Nanobody recognition of a bacterial YdhG-like domain-containing protein

Target sequence: MTIIANYIRQQPQHQTQLTEIYQAILAVVPQETTEKIAYGMPTFYLNGNLVHFAAAKQHLGFYPTPSAIQRFSKELRPFKTSKGAIQFPYTQELPLSLIQEIVKFRVQENMKTGSH

Starting nanobody (VHH) sequence: QVQLQESGGGLVQAGGSLRLSCAASGRSIRPISLGWYRQAPGKEREFVATINIIEITDYADSVKGRFTISRDNAKNTVYLQMNSLKPEDTAVYYCAANYKPTSGNPRPEYFWDYWGQGTQVTVSS

Backbone model:
């Protein structure tokens, strides 16, 4: 069981939406992508931090970096955003296709920095 | 596209055990839910067990406490451990996979996109 899967199992109140976003991200990242906890949050790592997500009280927080939020600003208009964060209210269906497109963009950014 | 291949079926006496394997090729099982179904002669295919990506499981009432589903993502394989086998467990057992993002553990067979060829399990009385 991975570190992110274990985090989700400890969050029964929001487990369904946390599992959905976890599955959506896993489906589009390269096999060498790893998992960790950074800033107290589930984090995908691919040649650097890729994306983070976490359960907040009233929303699922998604943290794909400021560059991703700028790139997808039109598609993100229905959601509350800040410089590096997107809020997905628990009262609404997660936009899984949009999340996957954002993650694919972040994968391309991290792979362009080259290897270590 | 994923291909699923079941193995480990055979003939076993009532009260015995078998372990079925379902090897996936072509794609990783890491981001998916997996399930086992079975079909006895003259009957419709029925749900047996599911496991999702955080290893939450669900079982048909008829197999609870006797069957255990598990997954090994590194081997790209899902397993069904079958203990205390009964003649009524005699069936062709099918592995199934669902690559769509989903919540919960769905039971109806129409949720599953990919199916294996099946492996025969025969339990003698």
């Amino acid at each position: 069981m991975t570190i992110i899967a274990n985090y989700i199992r400890q969050q029964p109140q929001h487990q369904t939406q946390l599992t959905e976003i976890y599955q959506a991200i896993l489906a589009v990242v390269p096999q060498e992508t790893t998992e960790k906890i950074a800033y107290g949050m589930p984090t995908f790592y691919l040649n650097g931090n890729l994306v983070h997500f976490a359960a907040a009280k009233q929303h699922l927080g998604f943290y794909p970096t400021p560059s991703a939020i700028q790139r997808f600003s039109k598609e993100l208009r229905p959601f509350k955003t800040s410089k590096g964060a997107i809020q997905f209210p628990y009262t609404q269906e997660l936009p899984l296709s949009l999340i996957q497109e954002i993650v694919k963009f972040r994968v391309q950014e991290n792979m362009k920095t080259g290897s270590h | 596209q994923v291909q699923l291949q079941e193995s480990g079926g055979g003939l076993v006496q009532a009260g015995g055990s078998l372990r079925l394997s379902c090897a996936a090729s072509g794609r990783s099982i890491r981001p998916i839910s997996l399930g086992w179904y079975r079909q006895a002669p003259g009957k419709e295919r029925e749900f047996v067990a599911t496991i999702n990506i955080i290893e939450i499981t669900d079982y048909a009432d008829s197999v609870k406490g006797r069957f255990t589903i598990s997954r090994d993502n590194a081997k790209n394989t899902v397993y069904l451990q079958m203990n205390s086998l009964k003649p009524e467990d005699t069936a062709v057992y099918y592995c199934a996979a669902n690559y769509k993002p989903t919540s919960g553990n769905p039971r109806p067979e129409y949720f599953w996109d990919y199916w294996g060829q099946g492996t025969q399990v025969t339990v003698s009385s």

The site on this YdhG-like domain-containing protein is mainly helical. It takes in helical target residues between A5 and A27, along with L96, and is bordered by the target's loop residues M1, V29, P30, Q31 and T33. All structures and outcomes here are computed from models of the complex, not measured.

Each step edits the nanobody and compares the variant with the best design so far, called the reference. The first reference is the starting design, which has no reliably predicted placement on the target. Numbering is sequential along each chain and follows no antibody scheme.

Step 1. The edits I to H at position 54, in CDR2, and T to Q at position 102, in CDR3, are together computed to be unfavorable. One trades a branched hydrocarbon for a polar ring, and the other lengthens a polar side chain. Neither design has a dependable placement, so no contact explains the result.

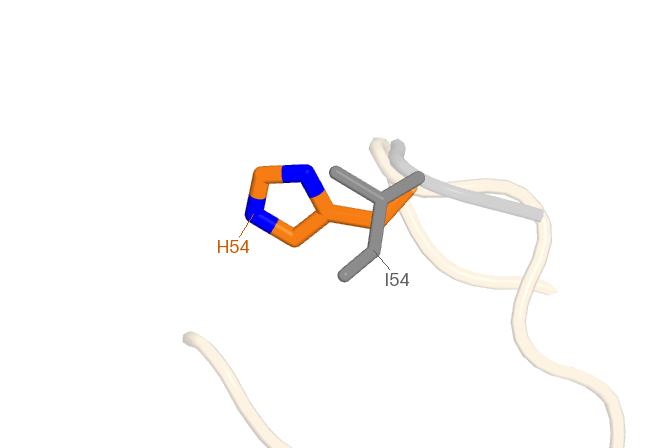
I to H at position 54, with the old binder laid onto the new pose, the old side chain gray and the new one orange; target residues, blue in close-ups, are too distant to be drawn here. Throughout, dashed lines are the polar contacts of just the one model drawn; the description keeps to bonds found in a majority of the models.

Step 2. K to S at position 100, in CDR3, is computed to be unfavorable. A long, positively charged side chain gives way to a short hydroxyl. The complex remains ill defined, leaving the cause open.

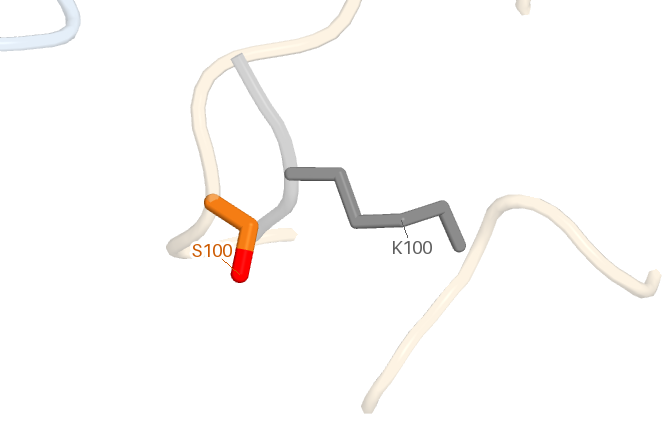
K to S at position 100, with no target residue near enough to be drawn.

Step 3. For I to N at position 54 with P to Y at position 101, the computed effect is unfavorable. CDR2 loses hydrophobic surface, while CDR3 exchanges a rigid proline for a large aromatic residue. The placement is too uncertain to blame either edit.

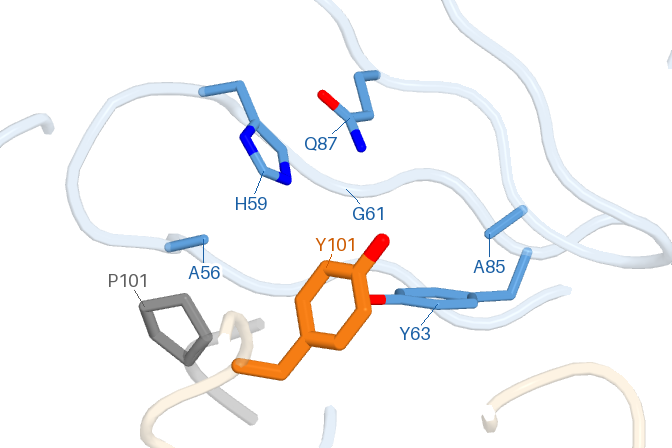
P to Y at position 101, with the old binder laid onto the new pose and target A56, H59, G61, Y63, A85 and Q87 drawn.

Step 4. I to H at position 53, in CDR2, is computed to be unfavorable. An imidazole ring appears to suit this position less well than an aliphatic group, though there are no trustworthy contacts to show why.

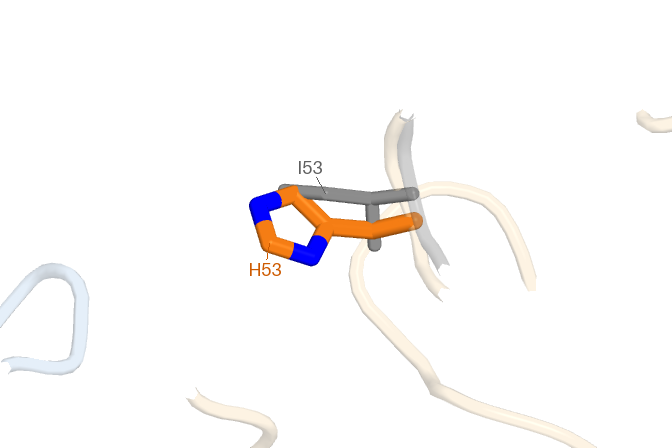
I to H at position 53, with the old binder laid onto the new pose and no target residue within drawing range.

Step 5. Combining I to V at position 53 with N to T at position 98 is computed to be favorable, and this variant becomes the reference. The nanobody now has a well-defined placement. V53 rests against target Y22 and Q23, whereas T98, in CDR3, only grazes target Q23. Valine is one carbon smaller than isoleucine and may fit the helix surface better, but the two edits share the credit.

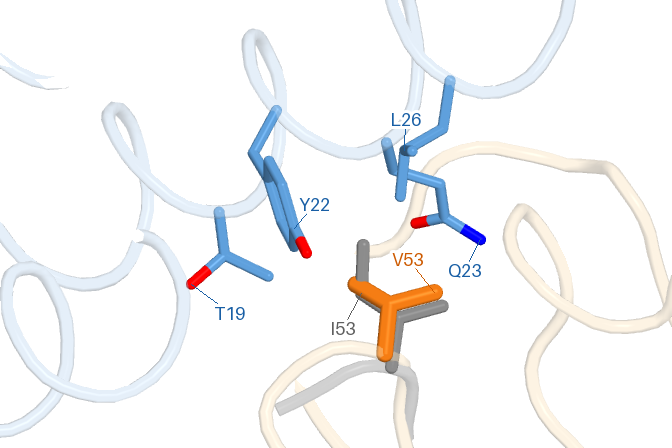
I to V at position 53, beside target T19, Y22, Q23 and L26.

Step 6. E to P at position 55, in CDR2, is computed to be roughly neutral and is not kept. Proline retains the backbone hydrogen bond to target R9 but gives up glutamate's packing against target M1. Elsewhere, S33 gains a hydrogen bond to target Q23 and P101 meets target E20, while I54 loses its backbone bond to target R9 and its contact with target Q15. These gains and losses plausibly cancel.

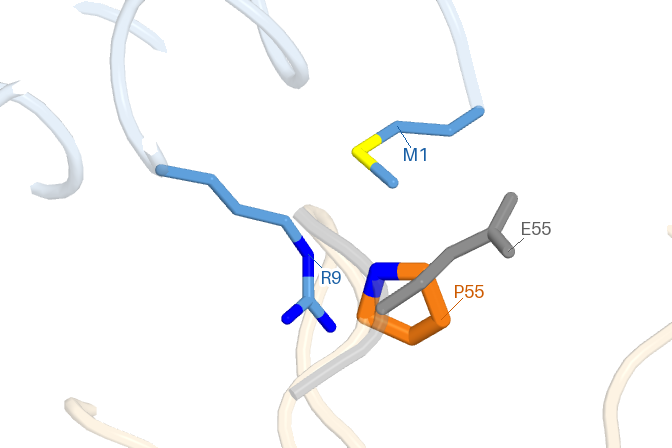
E to P at position 55, with target M1 and R9.

Step 7. I to W at position 54 and Y to T at position 99 are jointly computed to be strongly unfavorable. In the reference, I54 nestles among target A5, I8, R9, Q15 and Y22, with its backbone hydrogen-bonded to that arginine, while Y99 only brushes target Q23. The variant can no longer be placed reliably. Tryptophan may be too bulky for this niche, although the loss of tyrosine could also matter.

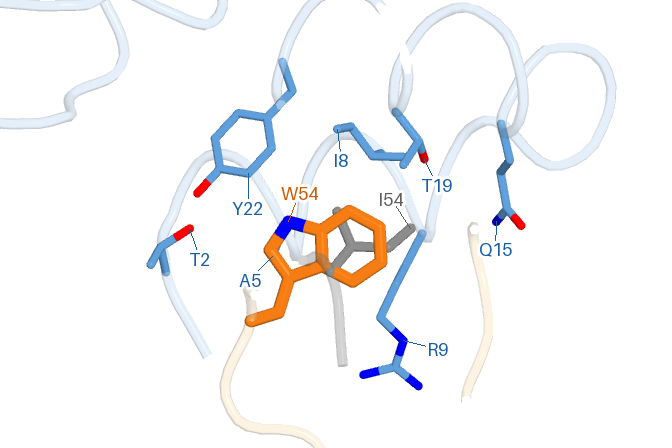
I to W at position 54, among target T2, A5, I8, R9, Q15, T19 and Y22.

Step 8. With T to S at position 98 and S to Y at position 103, the computed outcome is essentially unchanged, and the reference stands. Position 98 loses its faint contact with target Q23. Where S103 skims target T16 and E20, tyrosine lies against target Q15, T16 and T19. In this pairing, added packing brings no predicted benefit.

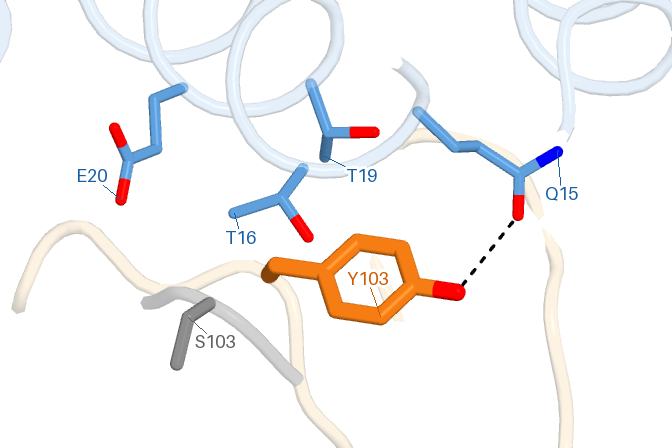
S to Y at position 103, alongside target Q15, T16, T19 and E20.

Step 9. R to S at position 30, in CDR1, with I to L at position 54 is computed to be highly unfavorable, and the model loses its defined placement. In the reference, R30 lies against target L26 and hydrogen-bonds to the backbone of target Q31 and T33, a reach that serine probably cannot match. Leucine keeps the volume of I54 but branches differently, which may disturb its fit near target I8 and Y22. Either edit could be responsible.

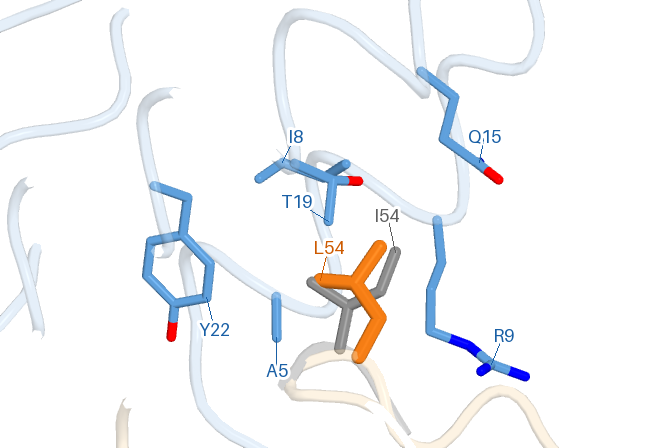
I to L at position 54, among target A5, I8, R9, Q15, T19 and Y22.

Step 10. The pair P to A at position 31 and E to G at position 55 is computed to be about neutral and is set aside. Alanine preserves proline's backbone hydrogen bond to target Q23 and its packing against target L26 and A27. Nearby in CDR1, R30 gains contact with target Q31 and a hydrogen bond to the backbone of target P30, and S33 bonds to target Q23. Glycine, however, loses the packing against target M1 and the backbone bond to target R9, which may offset those gains.

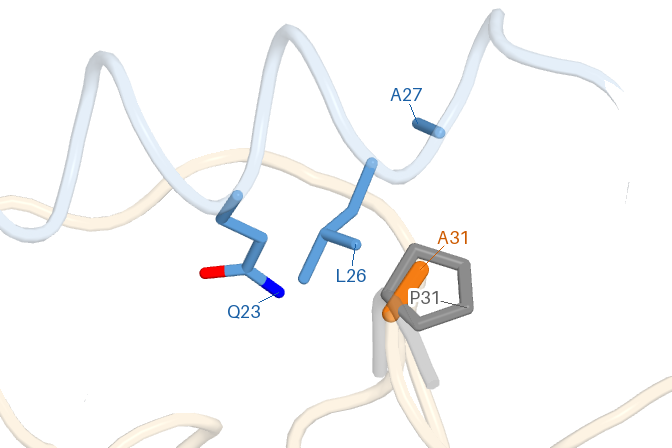
P to A at position 31, with target Q23, L26 and A27.

Step 11. R to S at position 30 together with P to I at position 31 gives a sharply unfavorable computed result. No dependable placement survives. The edits remove the arginine that reaches the target loop and put a branched side chain where proline meets target L26 and A27. Both poor variants carrying S30 point to a need for arginine, but neither isolates it.

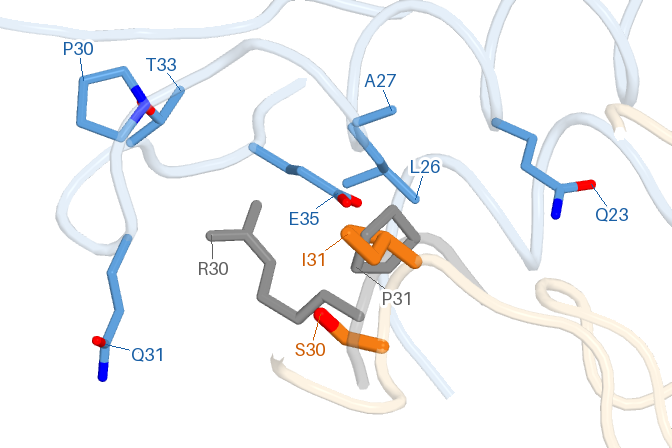
P to I at position 31 and R to S at position 30, with target Q23, L26, A27, P30, Q31, T33 and E35.

Step 12. P to A at position 31, made alone, is computed to be favorable and enters the reference. A31 keeps the backbone bond to target Q23 and the packing against target L26 and A27. Its neighbor R30 again gains contact with target Q31 and a bond to the backbone of target P30, so removing the proline ring may let CDR1 settle more closely. Comparison with step 10 suggests that G55 cancels this benefit there.

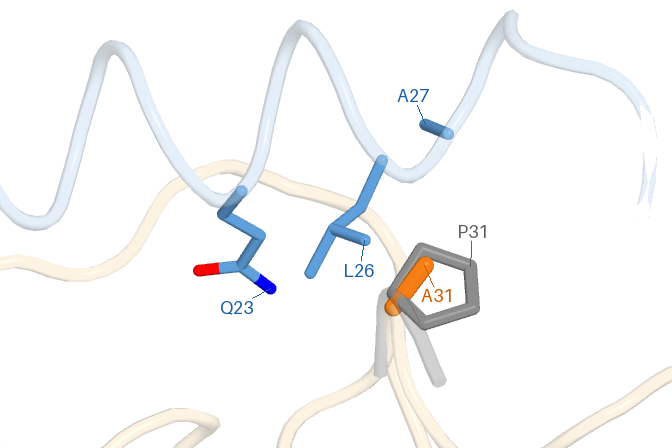
P to A at position 31, beside target Q23, L26 and A27.

Step 13. V to L at position 53 is computed to be strongly unfavorable. Both side chains touch target Y22 and Q23, so the contact partners do not explain the drop. A reasonable inference is that the space against the helix accommodates valine but not a longer side chain.

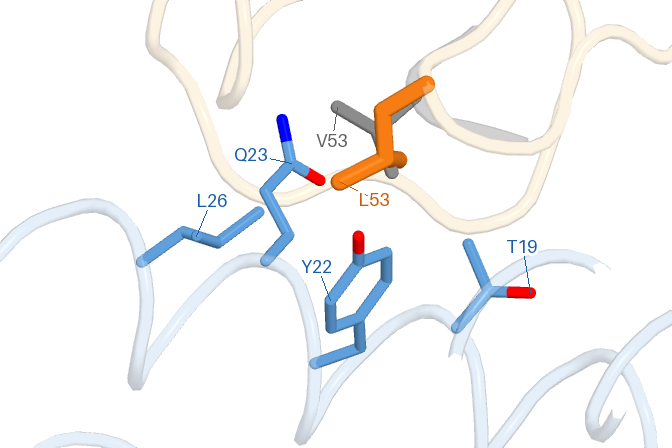
V to L at position 53, with target T19, Y22, Q23 and L26.

Step 14. For V to F at position 53 with T to Q at position 102, the computed effect is very unfavorable, and the placement becomes uncertain. T102 has only a glancing contact with target Q23 in the reference, while V53 sits directly against target Y22 and Q23. Crowding by the phenyl ring would agree with step 13, though Q102 may contribute.

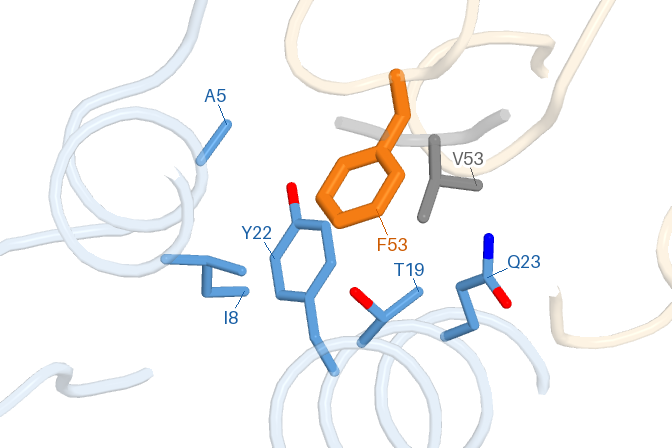
V to F at position 53, near target A5, I8, T19, Y22 and Q23.

Step 15. N to R at position 52 and P to L at position 101 are computed to be unfavorable as a pair. Position 52 just reaches target T19 in either form. P101 contacts target E20 and L96, whereas leucine contacts target Q23, A24 and L96, and E55 gains a bond to the backbone of target M1. The contacts show no obvious defect; a looser CDR3 or the added positive charge might carry the cost.

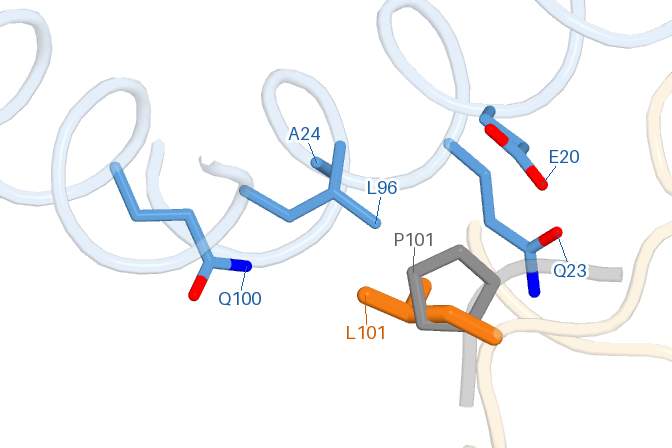
P to L at position 101, with target E20, Q23, A24, L96 and Q100.

Step 16. E to T at position 55 with K to Q at position 100 is computed to be strongly unfavorable. The hydrogen bond to target R9 passes from the backbone of E55 to the threonine side chain, while position 100 stays at the fringe of target Q23. These small shifts hardly explain so large an effect. Each edit also removes a charge, which may matter beyond direct contacts.

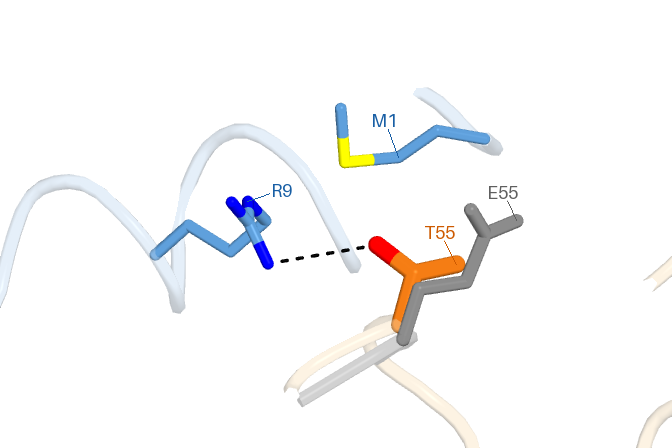
E to T at position 55, beside target M1 and R9.

Step 17. S to N at position 33 and E to Q at position 109 are together computed to be favorable, and both join the reference. S33 makes only marginal contact with target Q23, whereas the longer asparagine hydrogen-bonds to it. Amides pair well because each can both donate and accept. Position 109, in CDR3, has no persistent target contact before or after, so the new bond is the likelier cause, although an effect of the lost charge is not excluded.

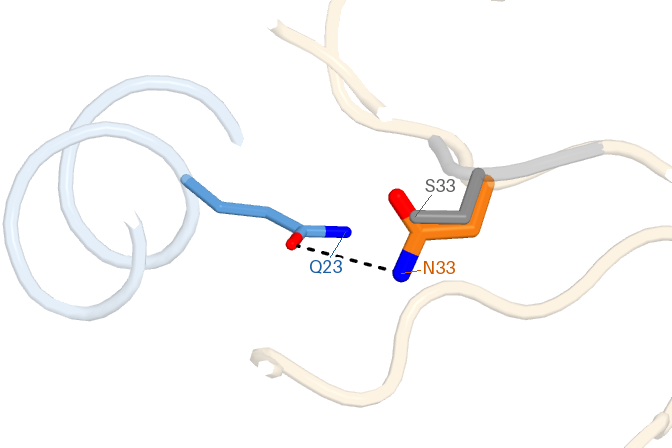
S to N at position 33, with target Q23.

Step 18. A to N at position 31 combined with E to M at position 55 is computed to be highly unfavorable. Both positions keep their backbone bonds and packing partners, but N33 loses its hydrogen bond to target Q23 and P101 loses contact with target A24. The cost may therefore be indirect, with one or both edits displacing other parts of the loops.

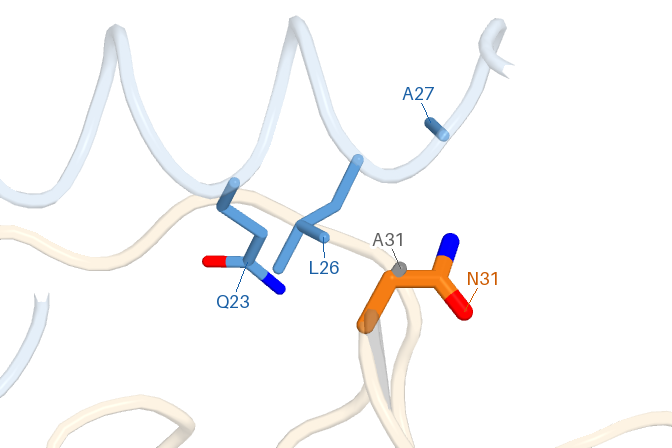
A to N at position 31, alongside target Q23, L26 and A27.

The best design overall is that of step 17, which is computed to be far more favorable than the start and has a confidently predicted interface. It carries A31, N33, V53, T98 and Q109.

Final nanobody sequence: QVQLQESGGGLVQAGGSLRLSCAASGRSIRAINLGWYRQAPGKEREFVATINVIEITDYADSVKGRFTISRDNAKNTVYLQMNSLKPEDTAVYYCAATYKPTSGNPRPQYFWDYWGQGTQVTVSS

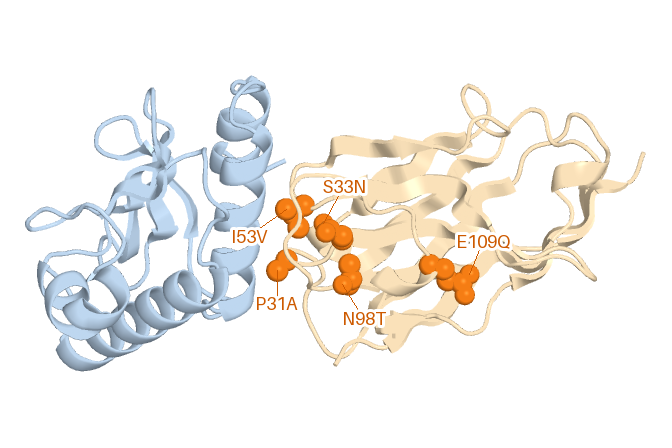
The whole final complex, with the target pale blue, the binder pale orange and the side chains that differ from the start as orange spheres.

The predictions favor a binder that surrounds target Q23 with hydrogen-bonding partners, here the N33 amide and the backbones of A31 and T102. At position 31, facing target L26 and A27, they prefer alanine to proline. Beside it, the long arginine at position 30 reaches the backbone of the target loop at P30 and Q31.

In CDR2, the predictions favor compact, beta-branched hydrophobic residues: valine at position 53 against target Y22 and Q23, and isoleucine at position 54 among target A5, I8, R9, Q15, T19 and Y22. The backbones of I54 and E55 bond to target R9. Glutamate at position 55 also contacts target M1, though proline is tolerated there. Around this core, I56 meets target Q15, P101 meets target A24 and L96, and S103 meets target T16 and E20.

The clearest thing to avoid is a side chain larger than valine at position 53. Replacing R30 or I54, placing isoleucine or asparagine at position 31, and placing threonine or methionine at position 55 are also disfavored, though only on the evidence of paired edits, and glycine at position 55 appears costly. On this helical surface, predicted binding is better served by close fit and well-placed hydrogen bonds than by added bulk.